Side-chain replacements in a minibinder against GrdX

The target is the GrdX protein from Oceanospirillales.

Target sequence: MNRNILIITNNPMVEAKLAAYNQQFCDNYEQVLLTVRDKIHGGAKLVTHPLSGSVKPGETPYRSVAIDDIEDDLDMQSLSMIESAIDRLYTMTRHGCRQYSQTVMDDFQLIDYNLLLTGLESVMSSKSCKA

Starting binder sequence: SRLRERLLEFVKILLKRLKGYEPDPSLFYKILDAVSTILDAWDEVGLKDEEGINMLRKLIEIIEENIKPDDEYAKEQIKAMREVVQ

Modelled complex:
Amino acid sequence: MNRNILIITNNPMVEAKLAAYNQQFCDNYEQVLLTVRDKIHGGAKLVTHPLSGSVKPGETPYRSVAIDDIEDDLDMQSLSMIESAIDRLYTMTRHGCRQYSQTVMDDFQLIDYNLLLTGLESVMSSKSCKA
Amino acid sequence: SRLRERLLEFVKILLKRLKGYEPDPSLFYKILDAVSTILDAWDEVGLKDEEGINMLRKLIEIIEENIKPDDEYAKEQIKAMREVVQ
Repeated sequence: MNRNILIITNNPMVEAKLAAYNQQFCDNYEQVLLTVRDKIHGGAKLVTHPLSGSVKPGETPYRSVAIDDIEDDLDMQSLSMIESAIDRLYTMTRHGCRQYSQTVMDDFQLIDYNLLLTGLESVMSSKSCKA
Repeated sequence: SRLRERLLEFVKILLKRLKGYEPDPSLFYKILDAVSTILDAWDEVGLKDEEGINMLRKLIEIIEENIKPDDEYAKEQIKAMREVVQ
């Protein structure tokens, strides 16, 4: 089990509700992904997927990623995943950013928060099954 | 299991946000992504919770009613989801 979880996020709800975890708070979605990439180059490994399986929208304002903040050898799987996520982000943002009401922003925060929790629980639950 | 409880709670949260409330159309696409994630994890653990399945069916129905009629990508995702929860 990964023992040094670091959450990298621009989501204020994640910041507030998961304060028990070590966190690095970022100004925006792009900085979240770039920070994750820097950590992976330093030897960290992804715990949750930086782009949750769906490829549809460049319209989501929040992203949260959990990593194992260790200094191991470069993990090529993690590197491939984060580079793919960054490439997809830049493709999506070429179409501009939308402004949303605070109610919609709160909903995006809530969904991102729950996606992070689901990813964390899924990885922990499936760890012994992958052996 | 804790994953089962997490998935059921997430489905309930999504349903609550959609009931009696007209969210921005972009939010339906984000919820579609969330449902896809839930179903991937659901299928992996072989969850057979009847109440949970019924909630997922309802959620998919609401999403289908609110996406653009000409969005073939979203329609394909919804079709696949319905096969999982039938």

All structures and binding outcomes here come from computation, not from measurement.

Trial 1. How does the starting binder respond to R17H in helix 1, with S26E and L27G in helix 2? Prediction: The variant is expected to be a much weaker binder. It cannot be placed reliably on the target, so only the old contacts offer clues. Arg17 forms a salt bridge with target Asp107, Ser26 hydrogen-bonds to target Glu59 and Arg98, and Leu27 rests against target Asp107, Phe108 and Ile111. Glycine plausibly removes that packing and loosens the helix, though any of the replacements could contribute.

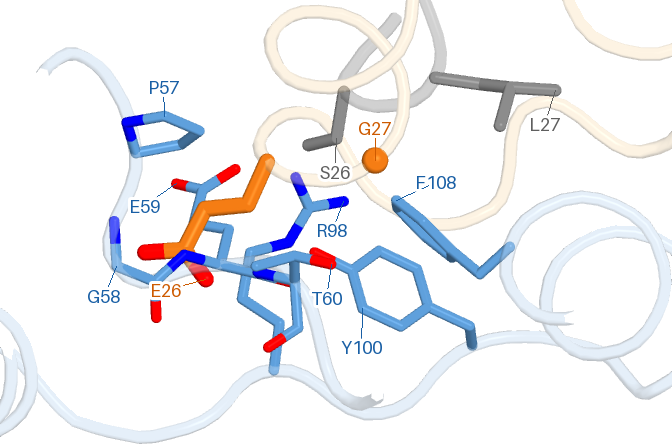
S26E and L27G, laid onto the starting design's pose near target Glu59, Arg98 and Phe108, with old side chains gray, new ones orange and target residues blue. Each close-up shows one of several predicted models, with close polar atoms joined by dashes; only those that persist from model to model count as bonds in the text.

Trial 2. What follows from R6H and F10Y, both in the binder's helix 1? Prediction: A much weaker binder is expected. His6 keeps Arg6's contacts with target Leu117 and Thr118 and adds hydrogen bonding to the latter. Phe10 lies against target Asn114 and Leu115, whereas Tyr10 leaves that leucine and hydrogen-bonds to the backbone of target Ile111. The new polar contacts may be poor compensation for the original packing.

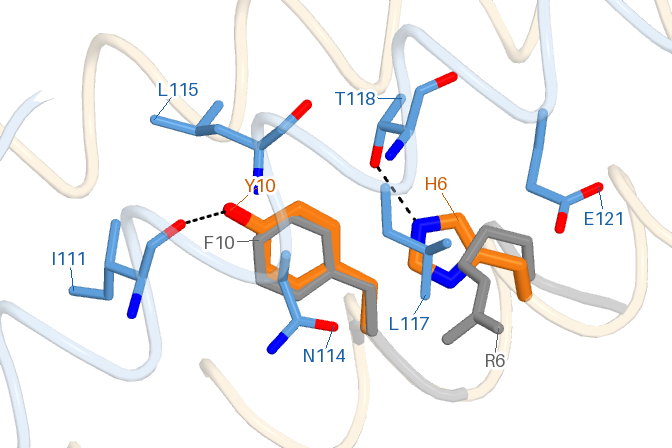
R6H and F10Y beside target Ile111, Asn114, Leu115 and Thr118.

Trial 3. How does the binder fare with R6M in helix 1 and L27A in helix 2? Prediction: It is expected to bind much more weakly, and no dependable bound arrangement emerges. Methionine removes the charge that Arg6 carries beside target Leu117 and Thr118. Alanine is probably too short to fill Leu27's place against target Phe108 and Ile111.

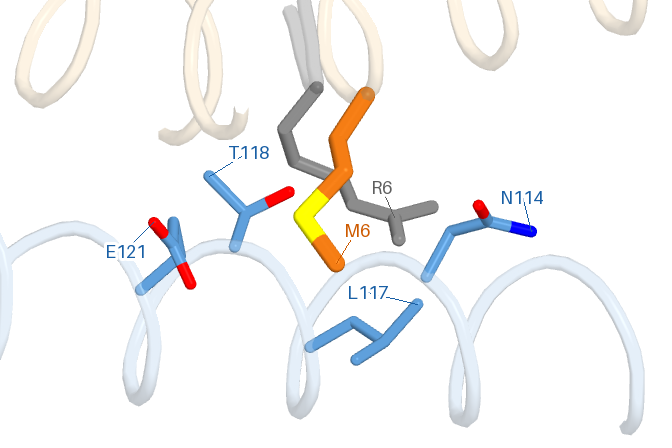
R6M beside target Asn114, Leu117, Thr118 and Glu121.

Trial 4. What do Y21F, D24Y and D71E do in the binder's loops? Prediction: They are expected to give a weaker binder. Phe21 lacks the hydroxyl with which Tyr21 bonds to target Asp107. Tyr24 still meets target Tyr100 and Val104 but forfeits Asp24's salt bridge to target Arg98. Glu71 only grazes target Lys56, the salt-bridge partner of Asp71. Together, these losses suggest that the loops' polar contacts matter.

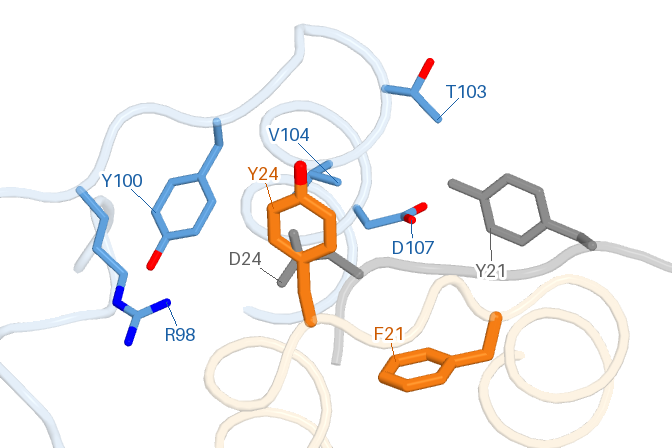
D24Y and Y21F near target Arg98, Tyr100, Val104 and Asp107.

Trial 5. What happens when the binder's helix 1 takes R6F, L7W and F10H? Prediction: The result is expected to be a much weaker binder, and its position on the target is uncertain. Originally, Arg6 and Phe10 cover target Asn114, Leu115, Leu117 and Thr118, while Leu7 just brushes that threonine. Bulky rings at positions 6 and 7, with a more polar one at 10, may fit this target helix poorly.

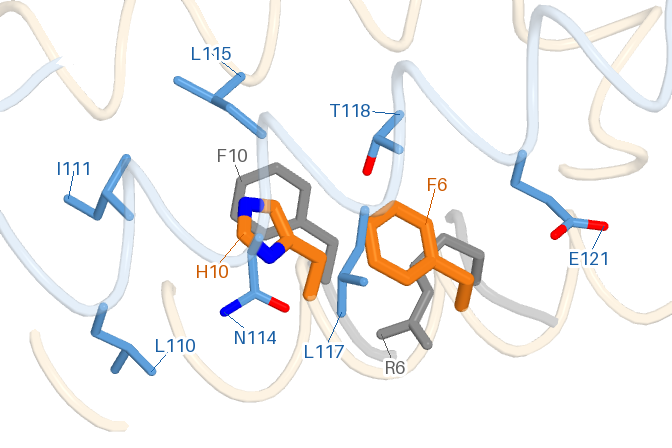
F10H and R6F, laid onto the starting design's pose near target Asn114, Leu115, Leu117 and Thr118.

Trial 6. Where do I13V in helix 1 and K30Y in helix 2 leave the binder? Prediction: It is expected to be a stronger binder and becomes the running best. Val13 touches target Leu110, as Ile13 does. Tyr30 retains Lys30's contacts with target Thr60, Phe108 and Ile111, reaches target Leu115, and removes a positive charge near target Arg63. An uncharged ring plausibly suits this largely hydrophobic patch, but neither replacement is tested alone. Both carry forward.

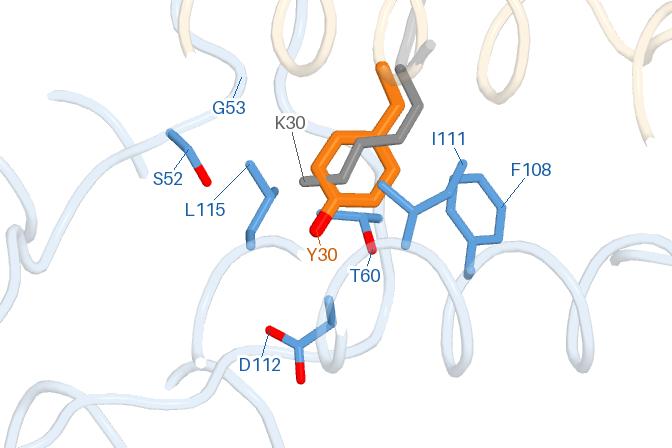
K30Y among target Thr60, Phe108, Ile111 and Leu115.

Trial 7. What comes of S26D and D33E in the binder's helix 2, plus L47A in a loop? Prediction: A stronger binder is expected, and all three enter the running best. Asp26 trades Ser26's hydrogen bond to target Glu59 for a salt bridge with target Arg98 and a hydrogen bond to target Tyr100. Glu33 gives up Asp33's contacts with target Gly53 and Val55 to meet target Ser52 and pair with target Arg63. Position 47 makes no lasting contact either way. Matching acids to the target's arginines is a likely, though unisolated, source of the gain.

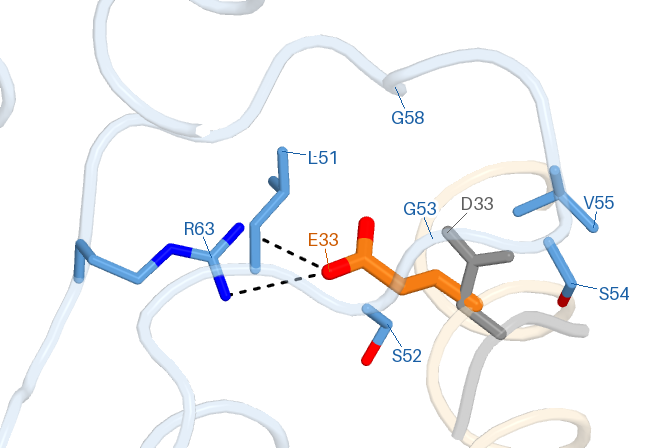
D33E near target Ser52, Gly53, Val55 and Arg63.

Trial 8. How do L3V in helix 1 and D24E in a loop affect the running best? Prediction: The pair is expected to make a much weaker binder. Leu3 sits against target Glu121 and Ser122, which the shorter Val3 hardly reaches. Binder Arg6 also loses its hydrogen bond to target Asn114 and its contact with target Thr118. Glu24 preserves Asp24's contacts, including the salt bridge to target Arg98, so the cost may lie along helix 1.

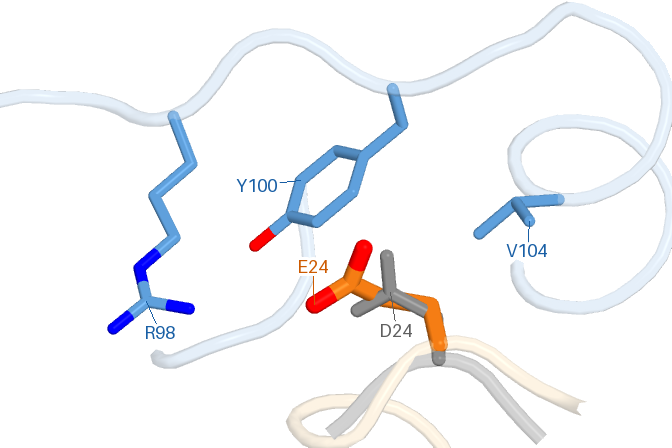
D24E beside target Arg98, Tyr100 and Val104.

Trial 9. What is the effect of R6K, L7A and F10Y in the binder's helix 1? Prediction: This design is expected to be a much weaker binder. Arg6 spans target Asn114, Leu117, Thr118 and Glu121, while Lys6 merely skims the glutamate, so positive charge alone seems insufficient. Ala7 loses Leu7's faint touch on target Thr118, and the ring at position 10 shifts from target Leu115 to Ile111.

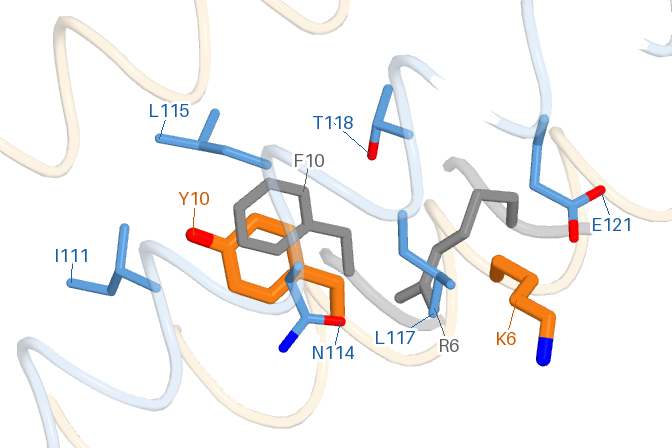
F10Y and R6K near target Ile111, Asn114, Leu115 and Glu121.

Trial 10. How does the binder's helix 2 take P25N, D26A and Y30I? Prediction: Much weaker binding is expected. Ala26 still touches target Tyr100 but cannot make Asp26's polar bonds, and binder Asp24 also loses its salt bridge to target Arg98. Ile30 keeps most of Tyr30's packing but misses target Leu115. Position 25 stays off the interface. Leaving the target's Arg98 without either acidic partner probably accounts for part of the drop.

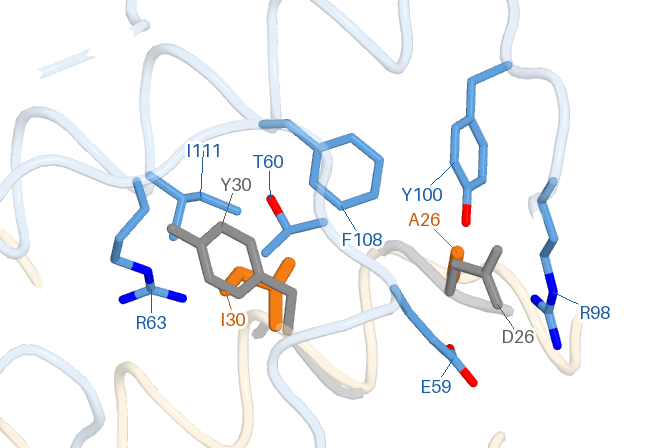
Y30I and D26A near target Thr60, Arg98, Tyr100 and Phe108.

Trial 11. What results from R17K in the binder's helix 1 and Y30K in helix 2? Prediction: The variant is expected to bind about equally well, and the running best stays. Lys17 preserves Arg17's salt bridge with target Asp107. Lys30 loses target Leu115 and again sits near target Arg63, yet still lies along target Thr60, Phe108 and Ile111. The contacts do not fully explain this tolerance, which cautions against crediting trial 6 to tyrosine alone.

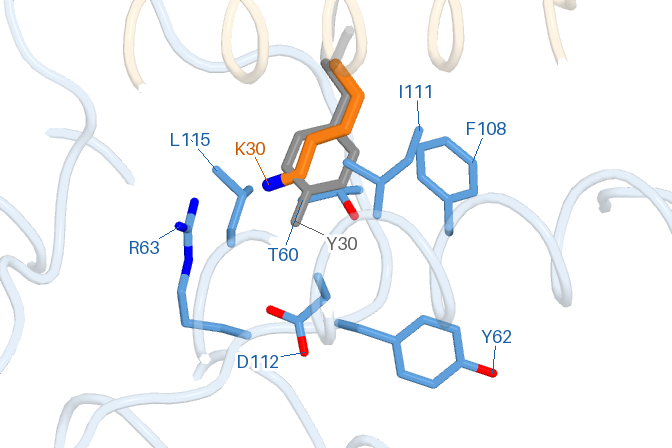
Y30K among target Thr60, Arg63, Phe108, Ile111 and Leu115.

Trial 12. What if the binder receives F10L in helix 1 and D26Y in helix 2? Prediction: It is expected to be a much weaker binder. Leu10 touches target Ile111 in place of Asn114 and Leu115. Tyr26 lies against target Glu59 and Arg98 without Asp26's salt bridge or its hydrogen bond to target Tyr100. Losing either the ring at 10 or the charge at 26 could be responsible.

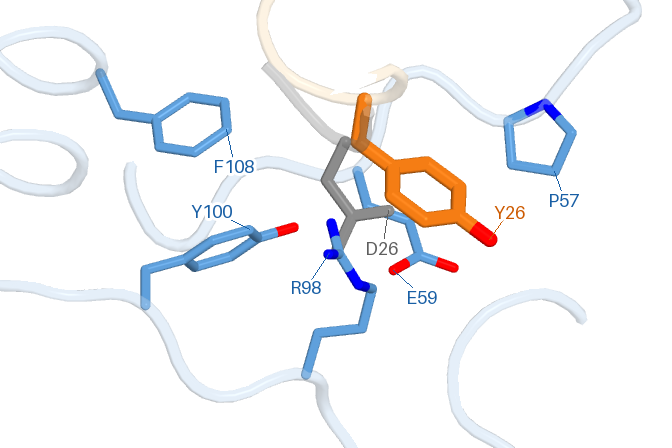
D26Y beside target Glu59, Arg98 and Tyr100.

Trial 13. How do R2T and L7S in helix 1, with Y21K in a loop, change the binder? Prediction: A weaker binder is the expected result. Thr2 loses Arg2's salt bridge to target Glu121, although binder Arg6 gains one there. Ser7 no longer brushes target Thr118, and Lys21 replaces Tyr21's hydrogen bond to target Asp107 with a salt bridge. Binder Phe10 and Val13 lose target Leu115 and Leu110, respectively, suggesting that helix 1 sits less snugly.

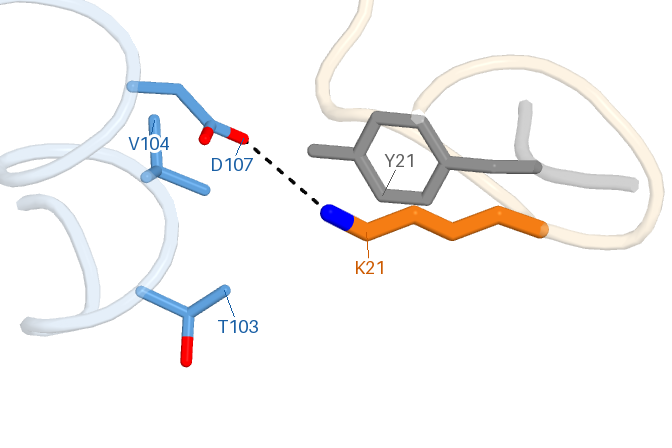
Y21K near target Thr103, Val104 and Asp107.

Trial 14. What do L27V and A41K bring to the binder's helix 2? Prediction: The design is expected to be a stronger binder, and both replacements join the running best. Val27 maintains Leu27's contacts with target Asp107 and Phe108. Whereas Ala41 has no stable partner, the longer Lys41 reaches target Ser122 and hydrogen-bonds to it. That added reach may help, though its share cannot be separated from valine's.

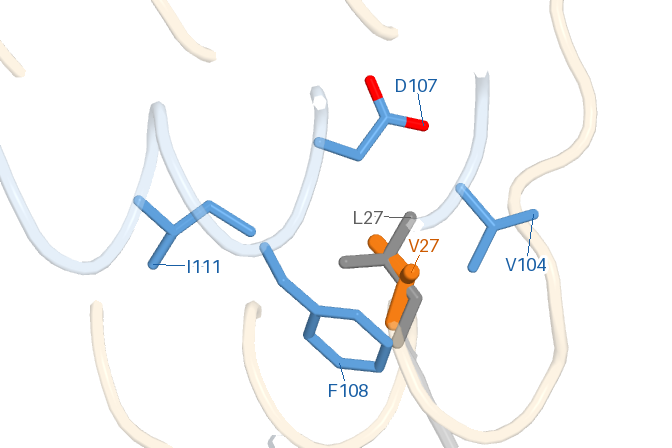
L27V beside target Val104, Asp107, Phe108 and Ile111.

Trial 15. How does the running best respond to V27L and Y30S in helix 2? Prediction: The variant is expected to be a much weaker binder. Leu27 meets the same target residues as Val27. Ser30 still touches target Phe108 and Ile111 but loses Tyr30's contacts with target Thr60, Asp112 and Leu115. Since leucine serves at position 27 in earlier running bests, the small serine is the likelier cause.

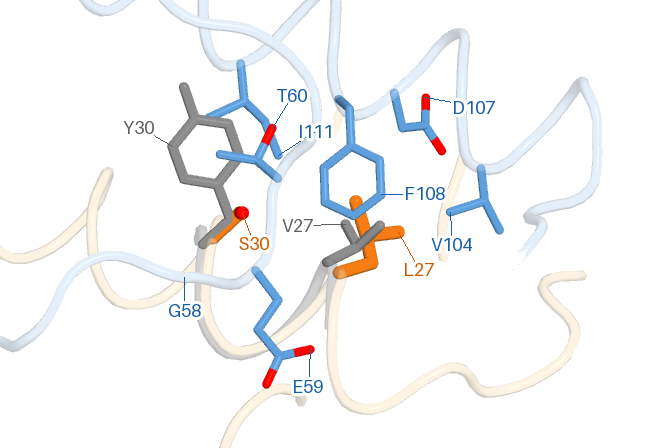
Y30S and V27L near target Thr60, Asp107, Phe108 and Ile111.

Trial 16. What follows from L7Y in the binder's helix 1 and Y29F in helix 2? Prediction: A comparable binder is expected, and neither replacement is kept. Tyr7 settles against target Thr118, which Leu7 only grazes, and Phe29 meets target Lys56, where Tyr29 has no lasting contact. Meanwhile, binder Glu33 loses target Ser52 and binder Asp26 loses its packing against target Arg98, so gains and losses may cancel.

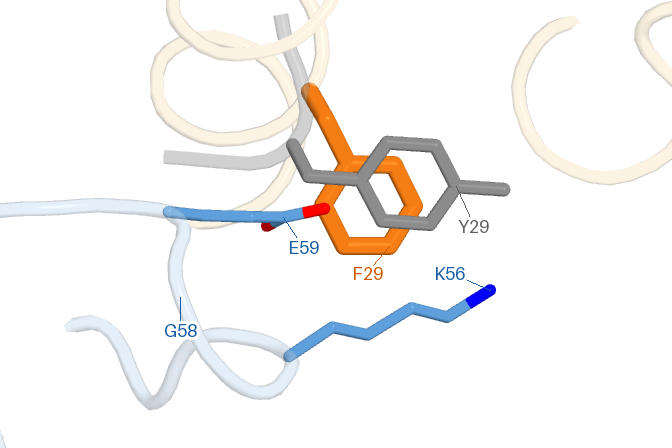
Y29F near target Lys56, Gly58 and Glu59.

Trial 17. Where do D26E and Y30F in helix 2, with Y73N in helix 4, leave the binder? Prediction: It is expected to be a weaker binder. Glu26 remains near the like-charged target Glu59 but lacks Asp26's bonds to target Arg98 and Tyr100, suggesting that the acid's length matters. Phe30 loses Tyr30's contact with target Thr60, and Asn73 loses Tyr73's hydrogen bond to the backbone of target Lys56. Each loss may contribute.

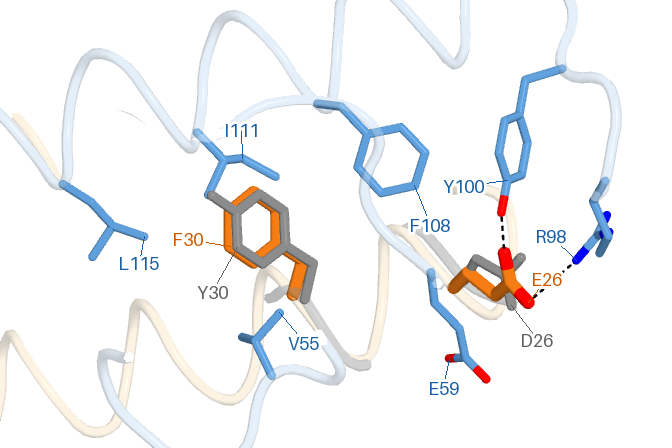
Y30F and D26E near target Glu59, Arg98, Tyr100, Phe108 and Leu115.

Trial 18. What happens with K41L in the binder's helix 2 and Y73W in helix 4? Prediction: Binding is expected to be about the same, so the running best is unchanged. Leu41 touches target Ser122 without Lys41's hydrogen bond. Trp73 exchanges Tyr73's bond to the backbone of target Lys56 for packing against target Val55. Nonpolar contact appears able to stand in for these hydrogen bonds.

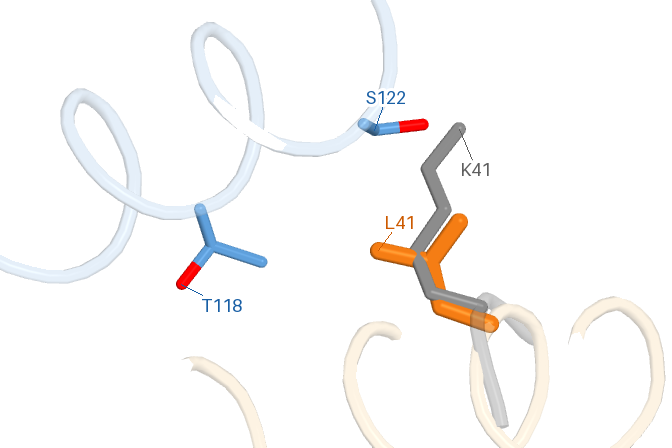
K41L beside target Thr118 and Ser122.

The overall best is the design from trial 14, which carries I13V, S26D, L27V, K30Y, D33E, A41K and L47A. It is expected to be a much stronger binder than the start, and its interface is modelled with confidence.

Final binder sequence: SRLRERLLEFVKVLLKRLKGYEPDPDVFYYILEAVSTILDKWDEVGAKDEEGINMLRKLIEIIEENIKPDDEYAKEQIKAMREVVQ

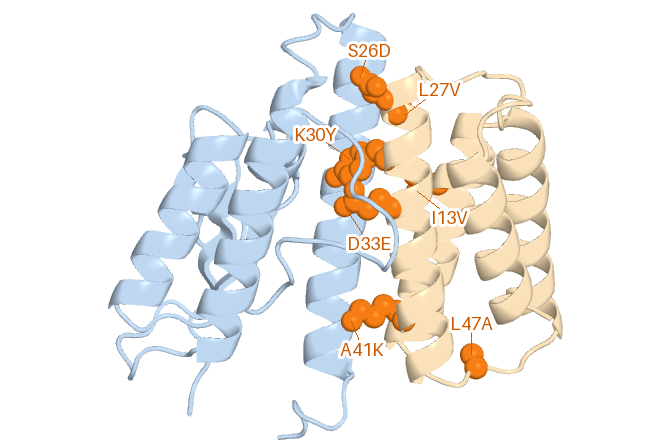
The whole final complex, with the target pale blue, the binder pale orange and side chains that differ from the start as orange spheres.

The predictions favor a binder that covers the target's helical patch of Phe108, Ile111 and Leu115 and pairs with the charges around it. On binder helix 1, they favor Leu3 against target Glu121 and Ser122, the long Arg6 across target Asn114 to Glu121, and the nonpolar ring of Phe10 against target Asn114 and Leu115. On helix 2, they favor a branched hydrophobic residue at 27 and a large side chain at 30, where tyrosine is retained but lysine is tolerated alongside R17K.

Around this core, the favored design sets Asp24 and Asp26 against target Arg98, Glu33 against target Arg63, and Arg2 against target Glu121. Target Asp107 is met by a positive residue at binder position 17 and the hydroxyl of Tyr21. Binder positions 41 and 73 appear more permissive.

The predictions disfavor designs with very small side chains at binder positions 27 or 30, a shorter one at 3, or the tested replacements of Arg6, Phe10 or Asp26, even conservative ones. Because every trial combines replacements, these preferences for individual positions remain inferences.